The nanobody studied here covers a patch of loops and neighbouring strands on a glyoxalase-like domain-containing protein from Entotheonella. The surface mixes prolines and other nonpolar side chains with polar groups and exposed backbone.

Target sequence: MPFELDHVLICTHVDAPEADRLVNFGLTEGPSNVHPGQGTANRRFFFHNAMLECFWVHTPEEARNATTRPTHLWPRWQGRGGETSPFAICLRPQSPQTDIIPFPTWPYRPAYVPGPMVIHMGENASVVTEPLLFYNALGGRPDQSDSPPPLDHPMGFREVTSLRLHSPEPSPASPTLQDALQTGVFTLHTDTEYWIEVGFNQERQGKTMDFRPALPLVFCW

Starting nanobody: QVQLVESGGGLVQAGGSLRLSCAASGRTDSINWIGWFRQAPGKERDIVAAILKVFISTYYADSVKGRFTISRDNAKNTVYLQMNSLKPEDTAVYYCNALYYDEEEKKVYESWGQGTQVTVSS

Predicted starting complex, target first:
Amino acid sequence: MPFELDHVLICTHVDAPEADRLVNFGLTEGPSNVHPGQGTANRRFFFHNAMLECFWVHTPEEARNATTRPTHLWPRWQGRGGETSPFAICLRPQSPQTDIIPFPTWPYRPAYVPGPMVIHMGENASVVTEPLLFYNALGGRPDQSDSPPPLDHPMGFREVTSLRLHSPEPSPASPTLQDALQTGVFTLHTDTEYWIEVGFNQERQGKTMDFRPALPLVFCW
Amino acid sequence: QVQLVESGGGLVQAGGSLRLSCAASGRTDSINWIGWFRQAPGKERDIVAAILKVFISTYYADSVKGRFTISRDNAKNTVYLQMNSLKPEDTAVYYCNALYYDEEEKKVYESWGQGTQVTVSS
């Protein structure tokens, strides 16, 4: 499989008070980030192979500007309570040699990346009931960084080994989502609400933690 | 504010190596990205390599991939550019550049160093 999970994003209230639930559960929080010109920011939790991002809009005017508007981040964040998918999924190459992108994309050029760089945004961005999809051609594992973020979690979470997305079923998946699903990095399941299951360490312990309704998130390990 | 001071430039034979240093001071934890640009005579300033906070990854221009390596020493607040297999085409003034965000002012700022000359003789 030439692609792997880079990170998963969950829309939250401003400043992600929901992420306190993850800290209280025992996750070690990594450095936060802001997205200048996009009007968004996050709180982040890093594992050896992937990252979990709690994400919000703090400046709606920037989230709606001409550069950001095609991402549909604003309506997606506004509808996070059940009208839109509150999730984004970022894939990365398994090997640095491939120039193949696993689903149809368009080049997004936000102010917070240097000039020739692009973020490869899925062509399904306007289909707000689907997860926002994007691709990080430069992505790598957090544990292979020269200056890794905190990766040690007291409960022993090391690697994300499964990602199961649950969505209400309004229509067939877009061609972009179909291609992303073909990678096998995540699976899609029909349910009455939006939520995700994140599995750690091959789920060998048979344990779960359900953060709903505060976060549409279940951990399995 | 972020201040940047480059060092390590000089004259080197083609095929040789140099290591550039960029010492960062001030609000270094607010940096969104930091990297190296270069400007050859009569040309525009072009990106060479960068470390980005938004991704756990580095960017390299195609012309330097496999030859140049960017790295960071957090204890010294210093970013390095290891330049190997240098070519005459790499001759340029190399600038350290950072984009950072001031949370109190809610403003984006850009800092540039003064530049350091790299000359690669044939």
């Amino acid at each position: 499989m030439p692609f792997e999970l880079d990170h998963v994003l969950i829309c939250t209230h401003v400043d992600a008070p929901e992420a306190d639930r993850l800290v209280n559960f025992g996750l070690t929080e990594g450095p936060s980030n802001v997205h200048p010109g996009q009007g968004t920011a996050n709180r982040r939790f890093f594992f050896h192979n992937a990252m979990l991002e709690c994400f919000w809009v703090h400046t709606p005017e920037e989230a709606r500007n001409a550069t950001t508007r095609p991402t549909h981040l604003w309506p997606r964040w506004q509808g996070r309570g059940g009208e839109t998918s509150p999730f984004a999924i970022c894939l990365r190459p398994q090997s640095p040699q491939t120039d193949i992108i696993p689903f149809p994309t368009w080049p997004y050029r936000p102010a917070y990346v240097p000039g020739p760089m692009v973020i490869h945004m899925g062509e399904n961005a306007s289909v707000v009931t689907e997860p926002l999809l994007f691709y990080n051609a430069l992505g790598g594992r957090p544990d292979q960084s020269d200056s890794p973020p905190p990766l040690d979690h007291p409960m022993g979470f090391r690697e994300v080994t499964s990602l199961r997305l649950h969505s209400p079923e309004p229509s067939p998946a877009s061609p972009t989502l179909q291609d992303a699903l073909q990678t096998g990095v995540f699976t899609l399941h029909t349910d009455t609400e939006y939520w995700i299951e994140v599995g750690f360490n091959q789920e060998r312990q048979g344990k779960t933690m359900d953060f709903r309704p505060a976060l549409p998130l279940v951990f399995c390990w | 504010q972020v201040q940047l001071v480059e060092s390590g430039g000089g004259l080197v034979q083609a095929g040789g190596s140099l290591r550039l240093s960029c010492a960062a001071s001030g609000r270094t934890d607010s940096i969104n990205w930091i990297g190296w640009f270069r400007q050859a005579p009569g040309k525009e300033r072009d990106i060479v390599a960068a470390i980005l906070k938004v991704f756990i990854s580095t960017y390299y221009a195609d012309s330097v991939k496999g030859r140049f390596t960017i790295s960071r020493d957090n204890a010294k607040n210093t970013v390095y550019l290891q330049m190997n297999s240098l070519k005459p085409e790499d001759t340029a003034v190399y600038y350290c550049n950072a984009l950072y965000y001031d949370e109190e002012e809610k403003k984006v700022y850009e800092s540039w160093g003064q530049g350091t000359q790299v000359t690669v003789s044939s």

Numbering is sequential along each chain, not by an antibody scheme. The nanobody's CDR1 and CDR3 lie near target Val34 and Pro36, while CDR2 reaches the stretch from Tyr112 to Ile119 and the loop around Leu138. All structures and binding outcomes here are computed, with none measured in the laboratory. Each variant is built on and compared with the baseline, the best design so far.

## Variant 1: Asn32Met

In CDR1, Asn32 hydrogen-bonds to target Asn33 and the backbone of Val34, and rests against Pro36. With methionine here, the modelled interface is about as good as before. Met32 gives up those bonds but keeps target Pro36 and reaches Tyr112, so nonpolar contact may offset the polar loss. The starting design remains the baseline.

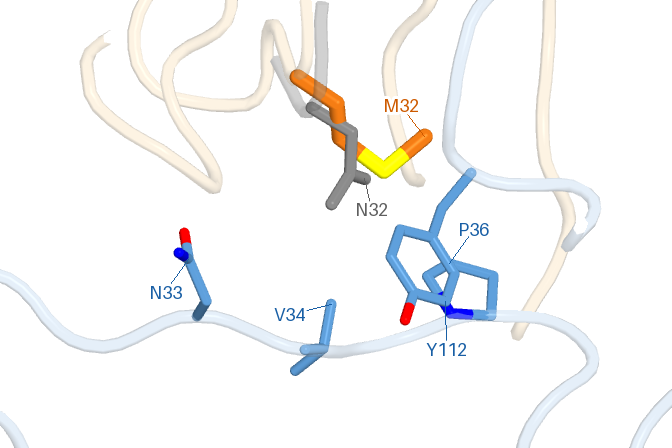
Asn32Met near target Asn33, Val34, Pro36 and Tyr112, with the old side chain gray, the new one orange and target residues blue. These views use one predicted model apiece and draw its polar contacts as dashes; some don't hold up in repeat predictions, and the text doesn't count them.

## Variant 2: Tyr59Glu/Tyr101Leu

Tyr59 in CDR2 lies against target Met117 and Leu138, and Tyr101 in CDR3 against Val34 and Pro36. Replacing both is predicted to impair binding severely, and the nanobody can no longer be placed reliably. A charged glutamate probably suits the greasy Met117 and Leu138 poorly, though the pair does not separate its effect from the leucine's.

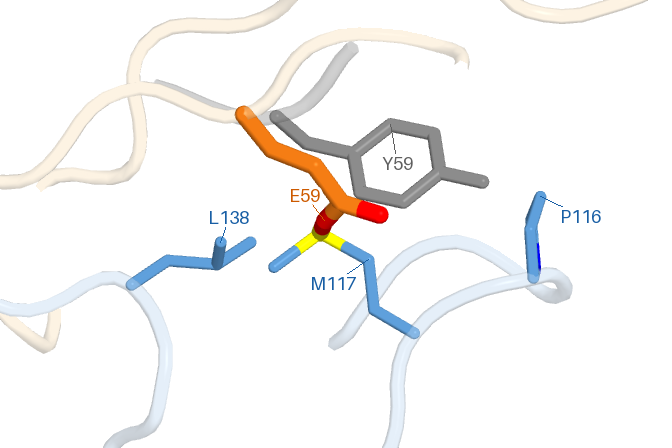
Tyr59Glu beside target Pro116, Met117 and Leu138.

## Variant 3: Trp33Tyr/Thr58Pro

Trp33 in CDR1 sits on target Pro114, while Thr58 in CDR2 only grazes Leu138. The modelled interface improves, and this variant becomes the baseline.

Both new residues keep their predecessors' contacts, and the changes appear elsewhere. Binder Phe55 gains target Val113 and Leu138, and Ile56 trades Phe46 for Gly140, although Ile47 leaves Pro114 and Lys53 loses a bond to Arg44. A smaller ring or a stiffer backbone may reseat CDR2, but neither replacement can be credited alone.

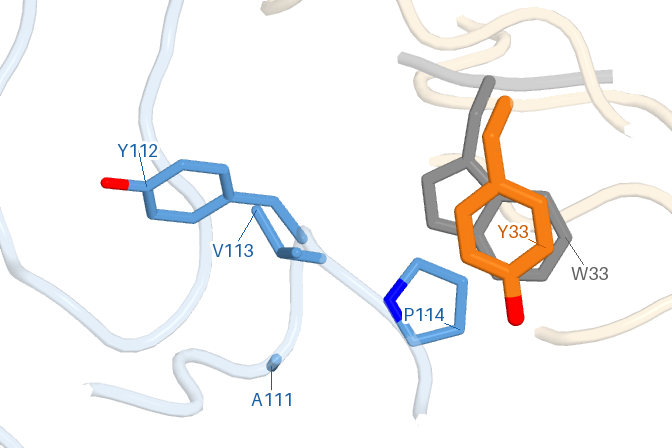
Trp33Tyr beside target Ala111, Tyr112, Val113 and Pro114.

## Variant 4: Lys53Trp/Ile56Gly

Within CDR2, Lys53 leans on target Asn33, and Ile56 on Gly140 and Ser145. The modelled interface deteriorates sharply with these replacements. Trp53 only brushes target Arg44, Gly56 has little contact with the Leu138 to Gly140 stretch, and binder Leu52 loses Val113. Glycine removes a side chain and adds flexibility, while tryptophan may be too bulky for its site; either could loosen the loop.

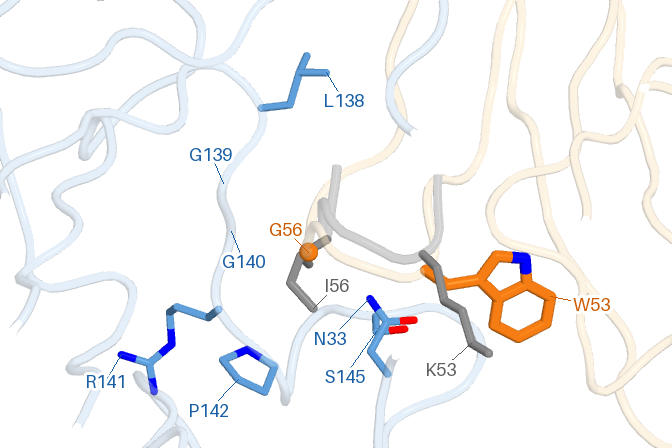
Lys53Trp and Ile56Gly with target Asn33, Leu138 to Pro142, and Ser145.

## Variant 5: Glu104Arg/Lys106Leu

In CDR3, Glu104 has no lasting contact with the target, and Lys106 just skims target Glu62. Predicted binding is greatly impaired. Neither new side chain engages the target steadily, so the contacts do not explain the result; altered charge or loop shape is only a possibility.

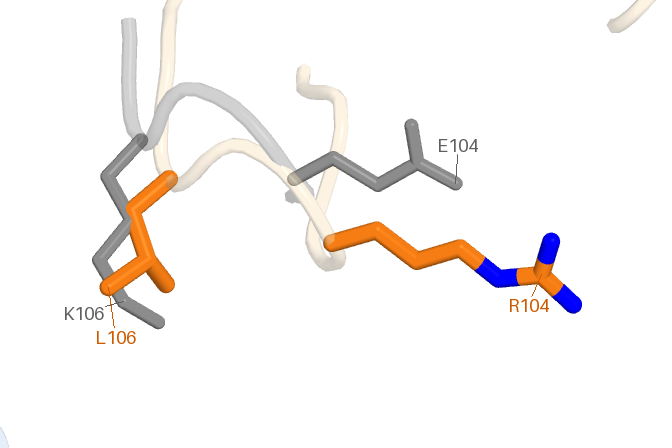
Glu104Arg and Lys106Leu, with no target residue close enough to be drawn.

## Variant 6: Ile56Leu/Leu99Met

Ile56 meets target Gly140 and Ser145, while Leu99 in CDR3 lightly touches Ala111 and Tyr112. The modelled interface deteriorates. Leu56 keeps Gly140 but swaps Ser145 for Pro142, and Met99 finds no steady partner. Binder Tyr101 gains a hydrogen bond to target Glu62 and loses Val34. Leucine's different branching may fit this loop less well, though the methionine could also contribute.

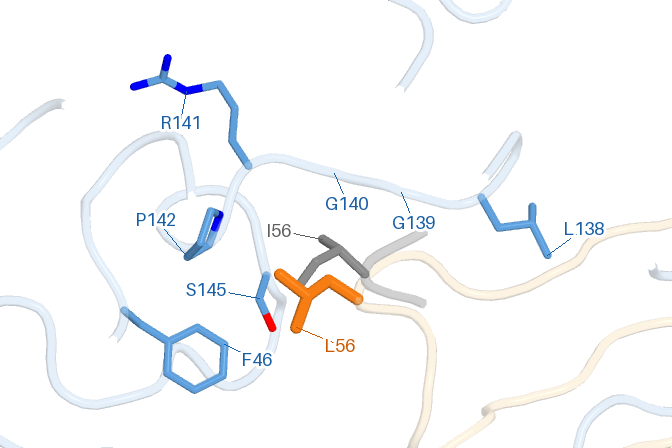
Ile56Leu among target Phe46, Leu138 to Pro142, and Ser145.

## Variant 7: Phe55Met

The ring of Phe55 in CDR2 nestles among target Val113, Ile119, Asn136 and Leu138. This single replacement is predicted to impair binding heavily. Met55 retains only Asn136, and hydrogen bonds from binder Ser57 to the Gly139 backbone and from framework Asn74 to Ser147 disappear. Hydrophobicity alone seems insufficient: a broad, rigid ring probably fills this site and steadies its neighbours as a flexible chain cannot.

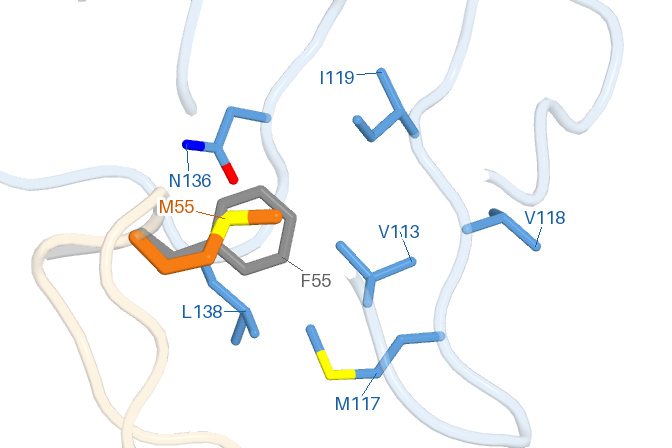
Phe55Met among target Val113, Met117, Ile119, Asn136 and Leu138.

## Variant 8: Asn32Ala/Ile56Leu

Asn32 bonds to the backbone of target Val34 and touches Pro36; Ile56 still lies against Gly140 and Ser145. Together the replacements impair predicted binding. Ala32 keeps only Pro36, Leu56 shifts to Pro142, and the hydrogen bonds of binder Ser57 and Asn74 are lost again. Leu56 is shared with variant 6, which makes it a suspect, although alanine also surrenders a bond without adding contact.

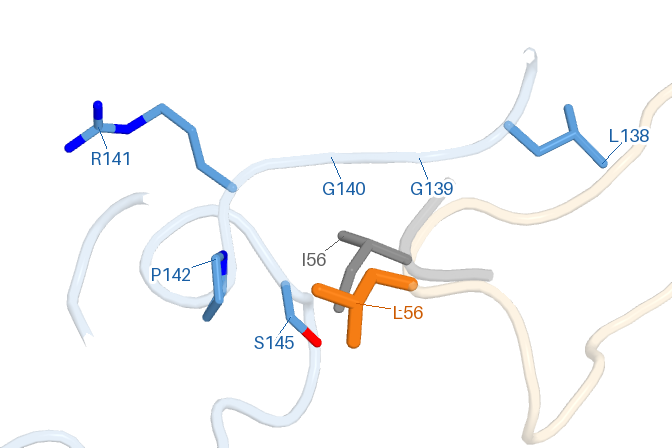
Ile56Leu beside target Leu138 to Pro142, and Ser145.

## Variant 9: Tyr101Val/Glu110Asn

Tyr101 covers target Val34 and Pro36, whereas Glu110, also in CDR3, makes no steady contact. This pair is predicted to improve binding and is carried into the baseline. Val101 touches just Pro36, and Asn110 stays clear of the target, so no added contact accounts for the gain. Less bulk or less negative charge might help CDR3 settle.

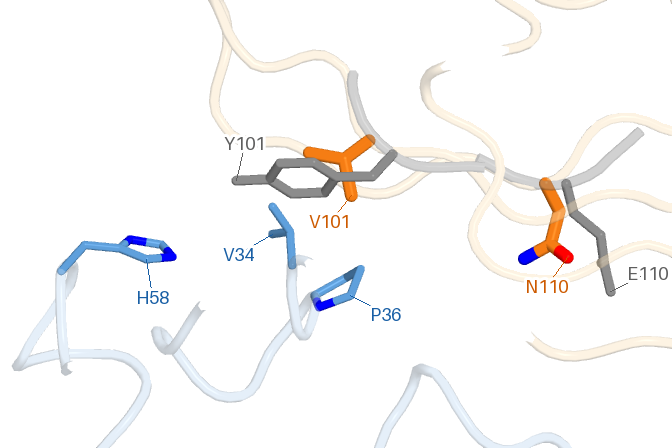
Tyr101Val and Glu110Asn, shown with target Val34, Pro36 and His58.

## Variant 10: Asn32Val/Glu105Lys

Asn32 still bonds to the backbone of target Val34 and touches Pro36, while Glu105 in CDR3 has no stable partner. The modelled interface is essentially unchanged, and the baseline stands. Like methionine earlier, Val32 exchanges the hydrogen bond for contact with target Tyr112, apparently an even trade. Lys105 stays off the target.

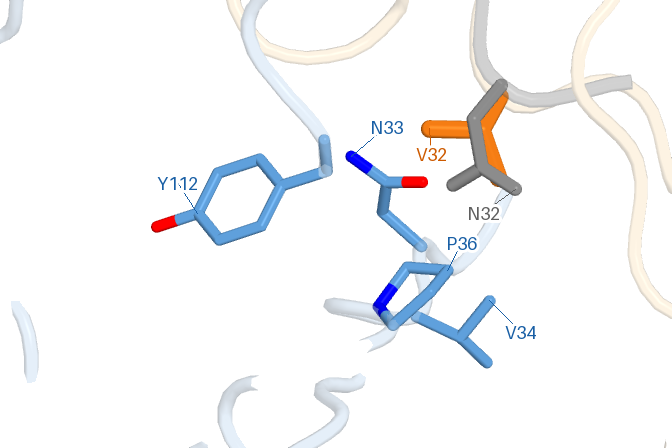
Asn32Val near target Asn33, Val34, Pro36 and Tyr112.

## Variant 11: Phe55Met/Tyr59Met

Phe55 occupies its site among target Val113, Ile119, Asn136 and Leu138, and Tyr59 spans Pro116, Met117 and Leu138. With both turned to methionine, the modelled interface deteriorates drastically, and no trustworthy arrangement of the complex emerges. Phe55Met was already very costly alone, so Tyr59's share is uncertain, but losing both rings plausibly leaves this nonpolar surface poorly covered.

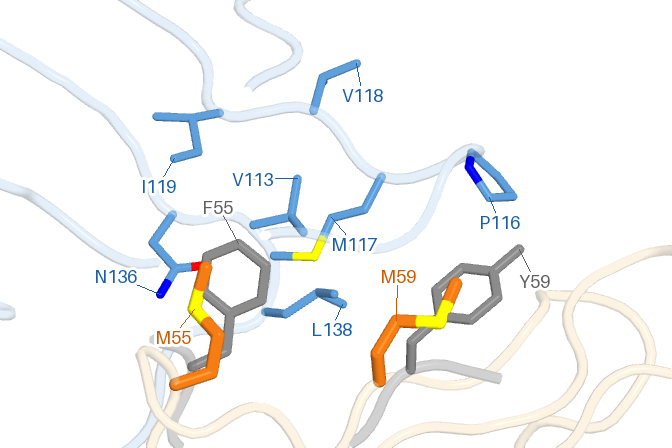
Phe55Met and Tyr59Met with target Val113, Pro116, Met117, Ile119, Asn136 and Leu138.

## Variant 12: Asn32Val

Here Asn32, with its bond to target Val34 and its contact with Pro36, is replaced on its own. Predicted binding holds about level, leaving the baseline in place. Val32 again touches Pro36 and Tyr112. This supports the even trade and suggests that Glu105Lys mattered little in variant 10.

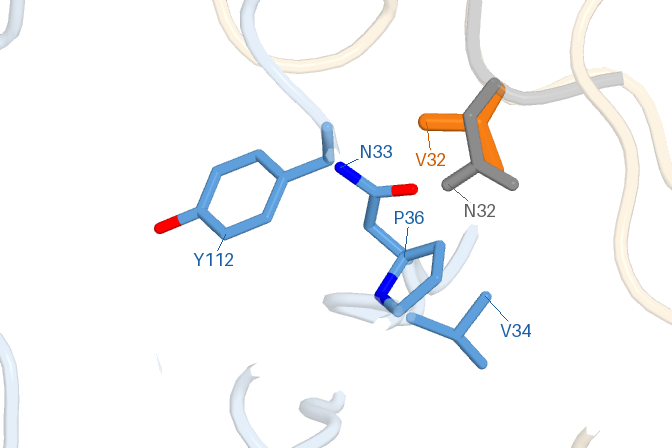
Asn32Val with target Asn33, Val34, Pro36 and Tyr112.

## Variant 13: Val108Gly

Val108 in CDR3 presses against target Pro36. Removing its side chain improves the modelled interface, and the variant becomes the baseline. Gly108 hardly reaches Pro36 and binder Asn32 also loses that contact, but Phe55 gains target Met117. Extra room or flexibility near Pro36 may let the nanobody seat better on its CDR2 side.

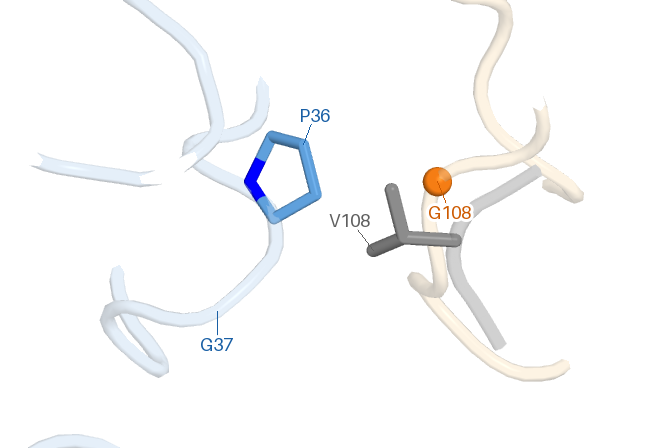
Val108Gly beside target Pro36 and Gly37.

## Variant 14: Tyr33Ile/Phe55His

Tyr33 lies along target Tyr112 and Pro114, and Phe55 contacts Val113, Met117, Ile119, Asn136 and Leu138. The pair is predicted to impair binding profoundly, and the nanobody's position becomes too uncertain to read contacts from. Histidine keeps a ring, but a smaller, polar one that probably suits this largely nonpolar site badly. Losing the tyrosine may add to the cost.

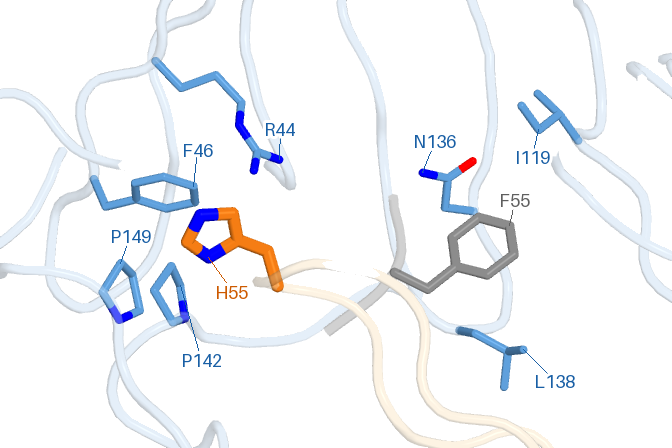
Phe55His, with the variant laid onto the earlier design's pose, near target Arg44, Phe46, Ile119, Asn136 and Leu138.

## Variant 15: Tyr33Lys/Phe55Thr

The same positions change: Tyr33 against target Tyr112 and Pro114, and Phe55 in the site around Ile119 and Leu138. The modelled interface deteriorates by a wide margin. Lys33 hydrogen-bonds to the backbone of target Ala111 and Val113, but Thr55 holds only Leu138, and binder Ser57 loses its bond to Gly139. The new polar contacts seem unable to make up for the lost aromatic surface.

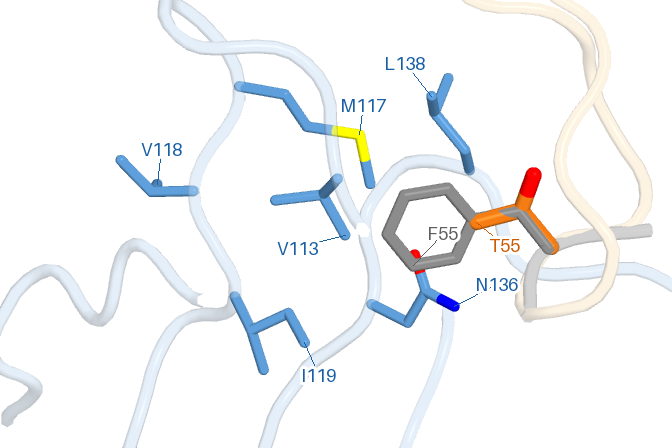
Phe55Thr among target Val113, Met117, Ile119, Asn136 and Leu138.

## The resulting design

The best design is variant 13, carrying Trp33Tyr/Thr58Pro/Tyr101Val/Val108Gly/Glu110Asn. Its interface is modelled with confidence, and its predicted binding is much improved over the start.

Final nanobody: QVQLVESGGGLVQAGGSLRLSCAASGRTDSINYIGWFRQAPGKERDIVAAILKVFISPYYADSVKGRFTISRDNAKNTVYLQMNSLKPEDTAVYYCNALYVDEEEKKGYNSWGQGTQVTVSS

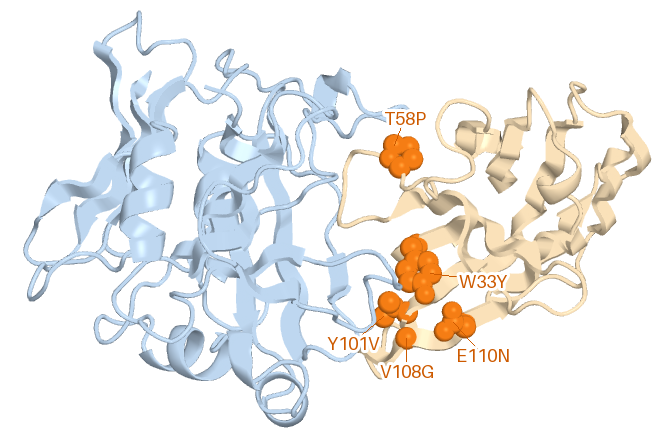
The whole final complex, with the target pale blue, the binder pale orange and side chains that differ from the start as orange spheres.

## What this target wants

The predictions favor an interface carried by CDR2. Its clearest requirement is a large, nonpolar ring at position 55, set among target Val113, Met117, Ile119, Asn136 and Leu138. Around it, they favor keeping Tyr59 over target Pro116, Met117 and Leu138, Lys53 beside Asn33, and the branched Ile56 against Gly140, though these were only replaced in pairs. Binder Ile56 and Ser57 also hydrogen-bond to the backbone of the Leu138 loop, and Asn74 to Ser147.

In CDR1, the favored design has tyrosine at 33 against target Tyr112 and Pro114, which arrived together with Pro58. Position 32 accepts either hydrogen-bonding asparagine or a nonpolar side chain that reaches Tyr112. Near target Pro36, the predictions favor small CDR3 residues: glycine at 108 and, jointly with Asn110, valine at 101.

The changes to avoid are flexible, small or polar substitutes for Phe55 and, less certainly, leucine or glycine at 56 and loss of the ring at 59. The Glu104Arg/Lys106Leu pair is also disfavored, a reminder that residues with little target contact are not always free to change.